# Designing a minibinder against a type-4 uracil-DNA glycosylase

A phenylalanine sits beside an arginine on a loop of bacterial type-4 uracil-DNA glycosylase, offering an aromatic ring and a positive charge side by side. This DNA repair enzyme was the target for a 67-residue minibinder.

Target sequence: MDSKTVKLNEIAKEIERCDVCKKDKSGKAVPGEGNPDAEIVFVGEAPGRQEAKIGRPFVGRSGKFLRSLIREIGLVEEEVFITSPVKYLPDRGTPTSKDIAHGKIHLEKQLEIIDPKIIVLLGSVAAQGVLEEKIPIKKNHGNNIKKDRKLYFITFHPSAAIRFPPLKKLIMEDFEKLKSIL

Starting binder: MKELTEEEYEEFMELLKSLRFVIELFEEGEEYEGISKKELERRYREYEALLLKYMSGEEAREILKNL

Computed backbone of the complex, before any changes:
Amino acid sequence: MDSKTVKLNEIAKEIERCDVCKKDKSGKAVPGEGNPDAEIVFVGEAPGRQEAKIGRPFVGRSGKFLRSLIREIGLVEEEVFITSPVKYLPDRGTPTSKDIAHGKIHLEKQLEIIDPKIIVLLGSVAAQGVLEEKIPIKKNHGNNIKKDRKLYFITFHPSAAIRFPPLKKLIMEDFEKLKSIL
Amino acid sequence: MKELTEEEYEEFMELLKSLRFVIELFEEGEEYEGISKKELERRYREYEALLLKYMSGEEAREILKNL
Repeated sequence: MDSKTVKLNEIAKEIERCDVCKKDKSGKAVPGEGNPDAEIVFVGEAPGRQEAKIGRPFVGRSGKFLRSLIREIGLVEEEVFITSPVKYLPDRGTPTSKDIAHGKIHLEKQLEIIDPKIIVLLGSVAAQGVLEEKIPIKKNHGNNIKKDRKLYFITFHPSAAIRFPPLKKLIMEDFEKLKSIL
Repeated sequence: MKELTEEEYEEFMELLKSLRFVIELFEEGEEYEGISKKELERRYREYEALLLKYMSGEEAREILKNL
């Protein structure tokens, strides 16, 4: 029996029962998914509508782009873990600072259990949820921070490519940099 | 705020996400490849105007303060 799997499943049950997580939110819980022993974790922002309908992370348009980037750098989706600080679809489409602060409680437990070497921060919400910092993404994308024997790799959220097509190339370049440090 | 069809809800959610992203990039203050402050300002005004399709000007200002 894999104890990390049991522990991660208990956290998922806690998220499913959490009234604070659910406040001003809709749809199914999206705790995250992947390999409990993953060396690399991708941290997003919050579920979109498709994610909330299915209960899985990154299944919509920007999610398909992320998964294609993961495969292009030689990773297998089943070998990574994908999660977000906010576990339910916000009614206003974006999480508040309070949502992120609360979601950090569950996210920290997940990251402690998985204990990855690399944490990929997909946008400012991810950085706030993991590091409790407002990291300027334009200035810091493609860079990493070493802290506590972990590497935090910073890039745009994949949805940025949809909102600003010129950013698609920058995100792809960032993932090439990520590939070089795997 | 008015009642929304499923399609209108999707558009509204994407509009709010787009506004938050534009505000974030603008607050960073630096011009960056393909994203000038002028382009961000133009997009902000465009998205702000679109927000009025869903709510009053007072409601829109309140939402924008909390993004």

All structures and effects on binding described here are plausible computational estimates, and none was measured. The starting binder could not be placed reliably on the target. Each variant was built from the best design so far and compared with it; substitutions always refer to the binder.

## 1. L16H + K17R + I35L

L16H + K17R + I35L produced a large predicted gain. In binder helix 1, R17 formed a salt bridge with target E45, hydrogen-bonded to the backbone of target A46 and lay against target S159. Loop residue L35 met target L167, while H16 made no consistent contact. Arginine's broad guanidinium group may have helped anchor the helix, although its contribution was not isolated. All three substitutions were kept.

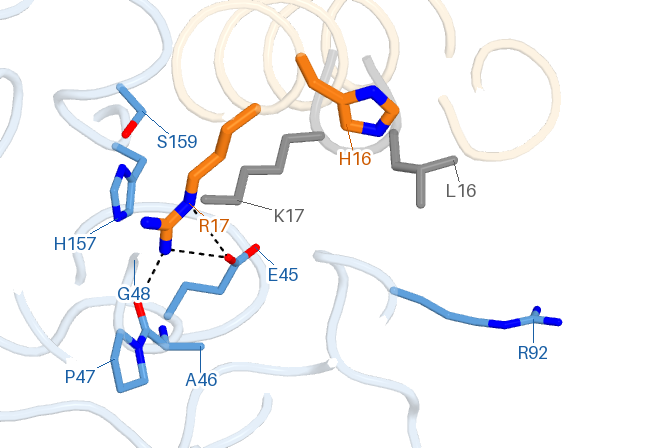
K17R and L16H near target E45, A46 and S159, with old side chains in gray, new ones in orange and target residues in blue. Only one of the repeated predictions is pictured each time, with dashes for its possible hydrogen bonds; the text counts only contacts that most of the models share.

## 2. E10H + R20K + E28Y

With E10H + R20K + E28Y, the modelled interface deteriorated sharply, leaving no dependable binding mode. Binder E10 had paired with target R49 and hydrogen-bonded to Q50. Binder R20 had engaged target E45, G93 and T94, and binder E28 the backbone of target I137 and K138. Removing two carboxylates and shortening a basic side chain probably disturbed several polar anchors at once. The variant was discarded.

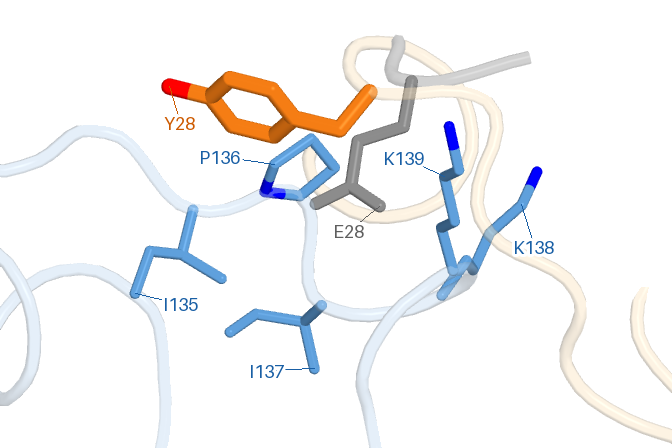
E28Y laid onto the earlier pose, beside target P136, I137 and K138.

## 3. Y9R + F21M

The modelled interface improved with Y9R + F21M, and both were carried forward. Binder M21 retained phenylalanine's contacts with target H157, S159 and A160 but no longer touched E45; a flexible chain may have suited this surface better than a ring. Binder E14 gained a salt bridge with target R163. However, binder R9 placed a positive charge near target R49, and binder E10 lost its bridge to that residue, so the contacts only partly explained the gain.

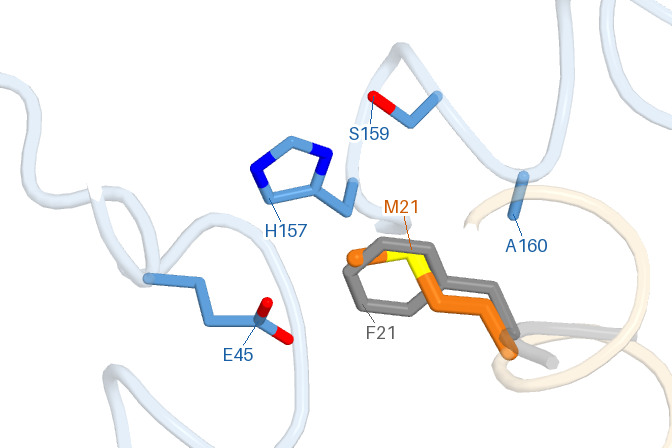
F21M among target E45, H157, S159 and A160.

## 4. E24A + L25W

E24A + L25W brought a large predicted loss and was rejected. In helix 1, alanine gave up binder E24's faint contact with target S124. Binder W25 still met target I137, F156 and L167 and newly reached A160, while binder V22 lost its contact with A160. The bulky indole may have crowded its neighbor, but such modest changes did not clearly account for the size of the loss.

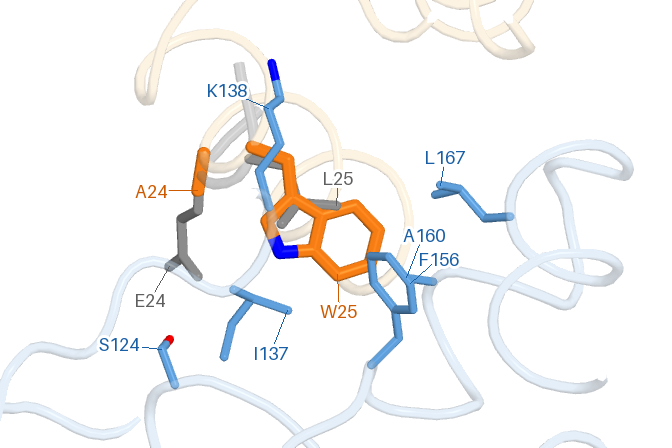
L25W and E24A near target S124, I137, F156, A160 and L167.

## 5. R17M + E28D

A predicted gain followed R17M + E28D, which became the best design so far. Binder M17 surrendered arginine's salt bridge with target E45 and only grazed the surface, so that bridge was evidently dispensable here. In the binder loop, the shorter D28 exchanged backbone hydrogen bonds for a salt bridge with target K138. Binder S18 and L35 also gained contact with target F164. The new charge pair and extra packing may have outweighed what was lost.

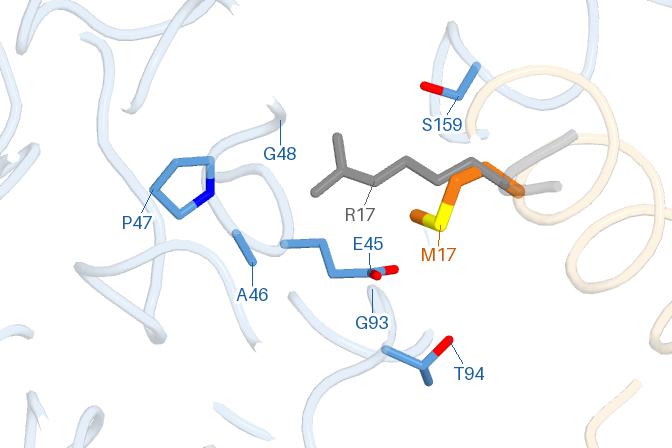
R17M beside target E45, G93 and S159.

## 6. E6N + L25R

E6N + L25R caused a large predicted loss, and the binder's placement became uncertain. Asparagine removed the charge with which binder E6 had paired with target R49. Arginine put a positive charge where binder L25 had rested against target F156, L167 and the likewise positive K138. Either mismatch could have been responsible, and neither substitution was kept.

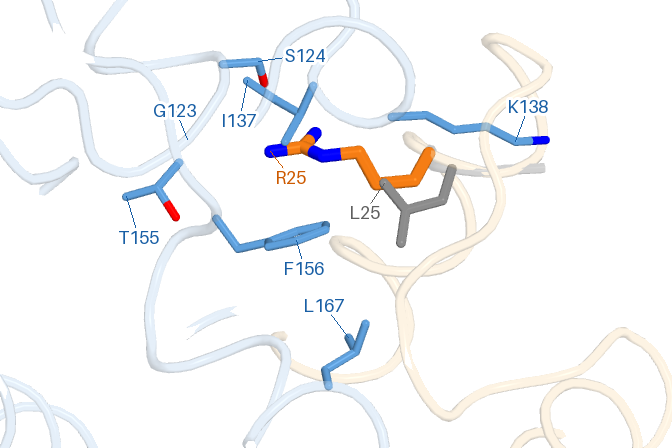
L25R laid onto the earlier pose, near target K138, F156 and L167.

## 7. E6D + H16L + R43Q

The modelled interface deteriorated severely under E6D + H16L + R43Q, with no reliable docking, and the variant was dropped. Binder H16 had only brushed target T94. Aspartate preserved the charge at position 6 but shortened its reach toward target R49. From helix 2, binder R43 had hydrogen-bonded to the backbone of target R163 and lain against F164, an arrangement that glutamine may have been too short to reproduce.

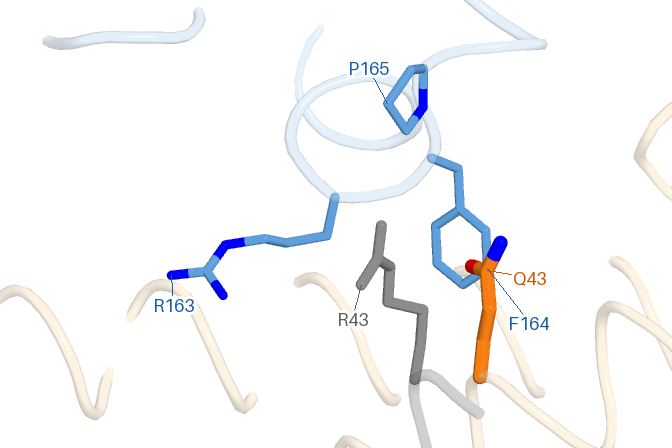
R43Q laid onto the earlier pose, beside target R163 and F164.

## 8. E27P + R43H

E27P + R43H gave a large predicted loss and was set aside, its position on the target unresolved. Binder E27 had made no lasting target contact, but proline could have distorted the loop leading to binder D28. Histidine, like glutamine, lacked arginine's reach toward target R163 and F164. Together these variants suggested a need for binder R43, without testing it alone.

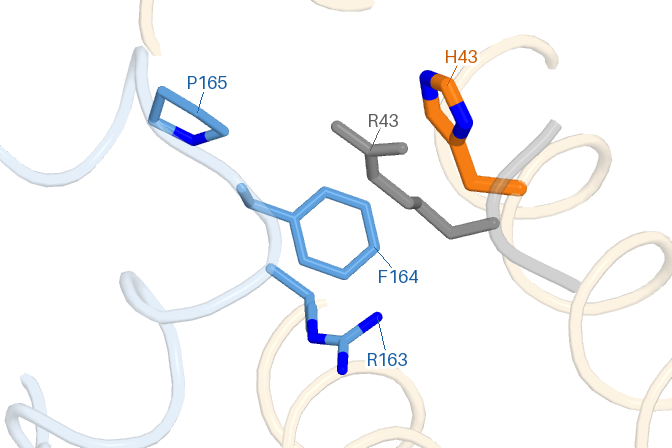
R43H laid onto the earlier pose, next to target R163 and F164.

## 9. E14R + M17G + R20Q

For E14R + M17G + R20Q, the predicted loss was large, and no credible complex emerged. Binder E14 had bridged target R61 and R163, so arginine there probably replaced attraction with repulsion. Binder Q20 could not keep arginine's salt bridge with target E45. Glycine removed little contact at position 17 but may have destabilized helix 1. None was retained.

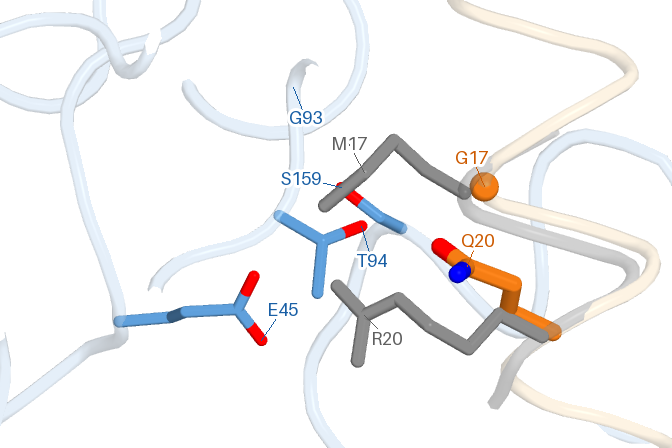
R20Q and M17G laid onto the earlier pose, near target E45, G93, T94 and S159.

## 10. E10R + L35N

E10R + L35N made the modelled interface deteriorate greatly, leaving the binder without a well-defined position. In the best design so far, binder E10 again formed a salt bridge with target R49, alongside its hydrogen bond to Q50; reversing its charge presumably opposed that pairing. Polar asparagine was also a poor chemical substitute for binder L35 against target F164. Both were rejected.

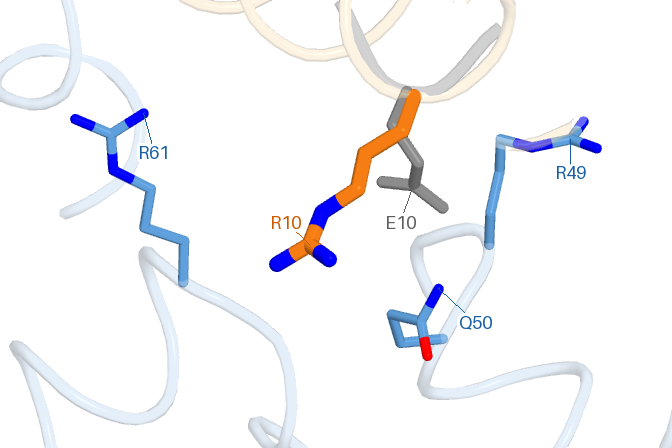
E10R laid onto the earlier pose, among target R49, Q50 and R61.

## 11. E11V + L15F

A large predicted loss accompanied E11V + L15F, so neither was adopted. Valine eliminated binder E11's salt bridge with target R163 and only skimmed R61. Binder F15 touched target R163 as leucine had, but binder S18 lost both its packing and its backbone hydrogen bond there. New contacts elsewhere, including a bridge from binder E30 to target K138, apparently could not compensate.

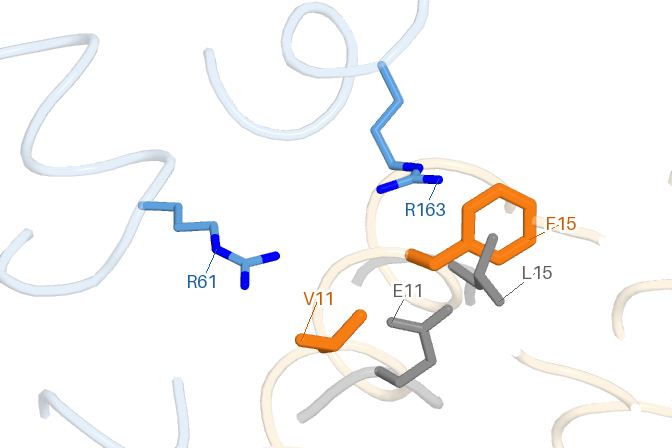
L15F and E11V beside target R61 and R163.

## 12. E10D + S18A + L19F

The modelled interface deteriorated with E10D + S18A + L19F, and the variant was not kept. Binder D10 preserved the interactions with target R49 and Q50, and binder F19 still met target F164. The clearest change was at binder position 18, where alanine lacked the hydroxyl that had hydrogen-bonded to the backbone of target S159 and R163. This was a plausible cause, although binder L25 also lost its backbone hydrogen bond to target K138.

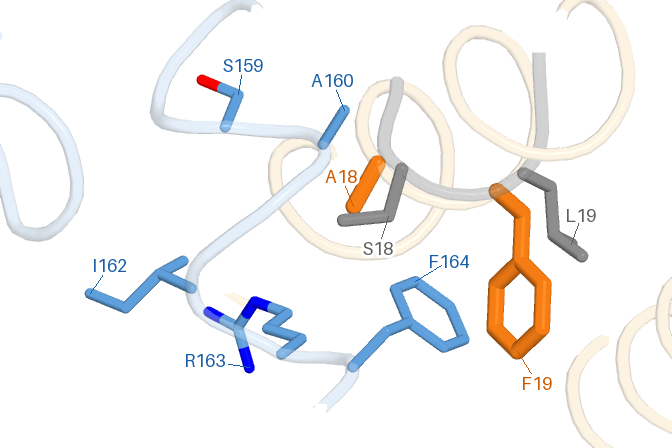
S18A and L19F near target S159, A160, R163 and F164.

## 13. L15I + L25Y

L15I + L25Y yielded a predicted gain and became the best design so far. Binder I15 maintained contact with target R163. Binder Y25 gave up leucine's contacts with target K138 and L167, but lay against I137, F156 and A160 and hydrogen-bonded to the backbone of H157. Binder S18 and V22 both gained contact with target A160. Tryptophan had reached similar residues without that H157 bond, suggesting that a smaller ring with a hydroxyl fitted better, though the accompanying substitutions differed.

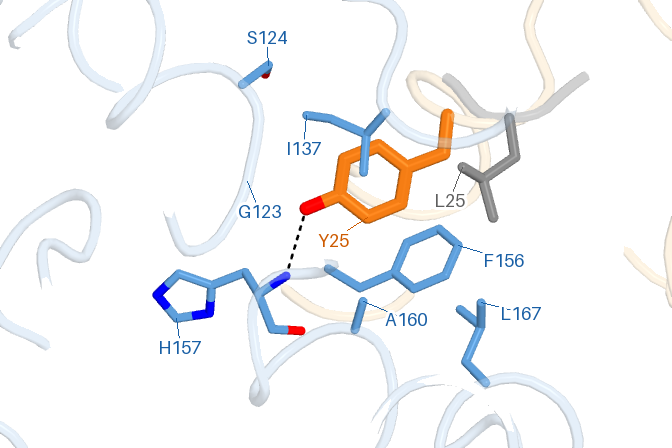
L25Y among target I137, F156, H157 and A160.

## 14. E6Y + R9Y + M13L

With E6Y + R9Y + M13L came a large predicted loss, and all three were discarded. Binder L13 still touched target R49, but neither tyrosine made a persistent contact. Binder E6's salt bridges with target R49 and K53 disappeared, and binder E10 and E14 lost some packing. Relieving the like-charge contact between binder R9 and target R49 apparently did not offset these losses.

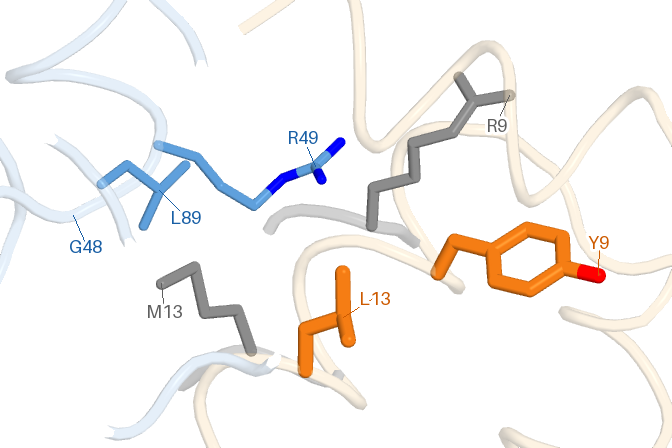
M13L and R9Y near target G48, R49 and L89.

## 15. E14S + E33R

The modelled interface deteriorated drastically with E14S + E33R, and the docking could no longer be trusted. Short, neutral serine could not replace binder E14's salt bridges with target R61 and R163. Binder E33, in the loop, had touched target L170, and its charge reversal may also have contributed. The variant was rejected.

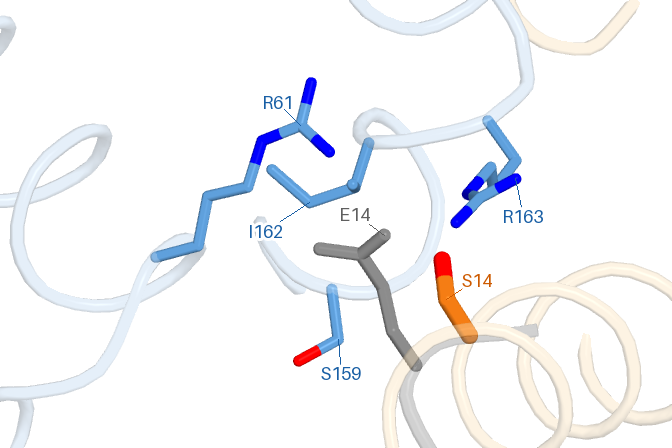
E14S laid onto the earlier pose, near target R61, I162 and R163.

## What the target wants from a binder

Variant 13 was the best overall, a large predicted gain over the start with a confidently modelled interface. It carried Y9R + L15I + L16H + K17M + F21M + L25Y + E28D + I35L.

Final binder: MKELTEEEREEFMEIHMSLRMVIEYFEDGEEYEGLSKKELERRYREYEALLLKYMSGEEAREILKNL

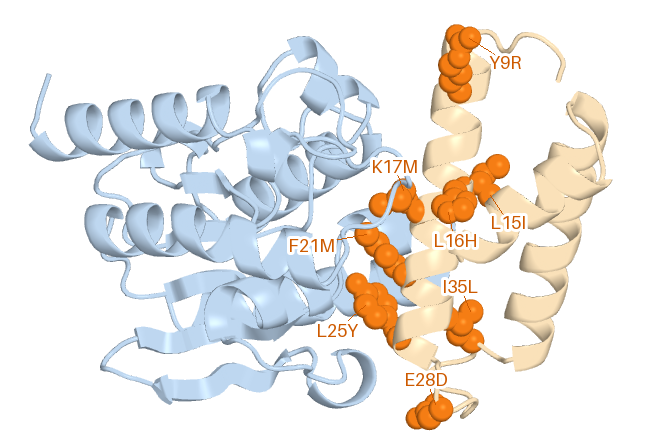
The whole final complex, with the target in pale blue, the binder in pale orange and side chains that differ from the start as orange spheres.

Because substitutions always came in groups, each positional preference is an inference. The predictions favored an acidic stripe along binder helix 1, with E6, E10, E11 and E14 facing target R49, K53, R61 and R163. Binder R20 supplied the opposite charge for target E45, and binder D28 paired with target K138.

Nearby, the models favored a small hydroxyl at binder position 18 for the backbone of target S159 and A160, flexible methionine at 21, and tyrosine at 25 to combine packing with a hydrogen bond to target H157. Hydrophobic binder V22 and L35 covered target F164 and L167, while binder R43 supplied a long side chain reaching F164 and the R163 backbone.

The predictions argued against neutralizing or reversing the acidic stripe, shortening R20 or R43, removing the S18 hydroxyl, placing tryptophan or arginine at 25, and making position 35 polar.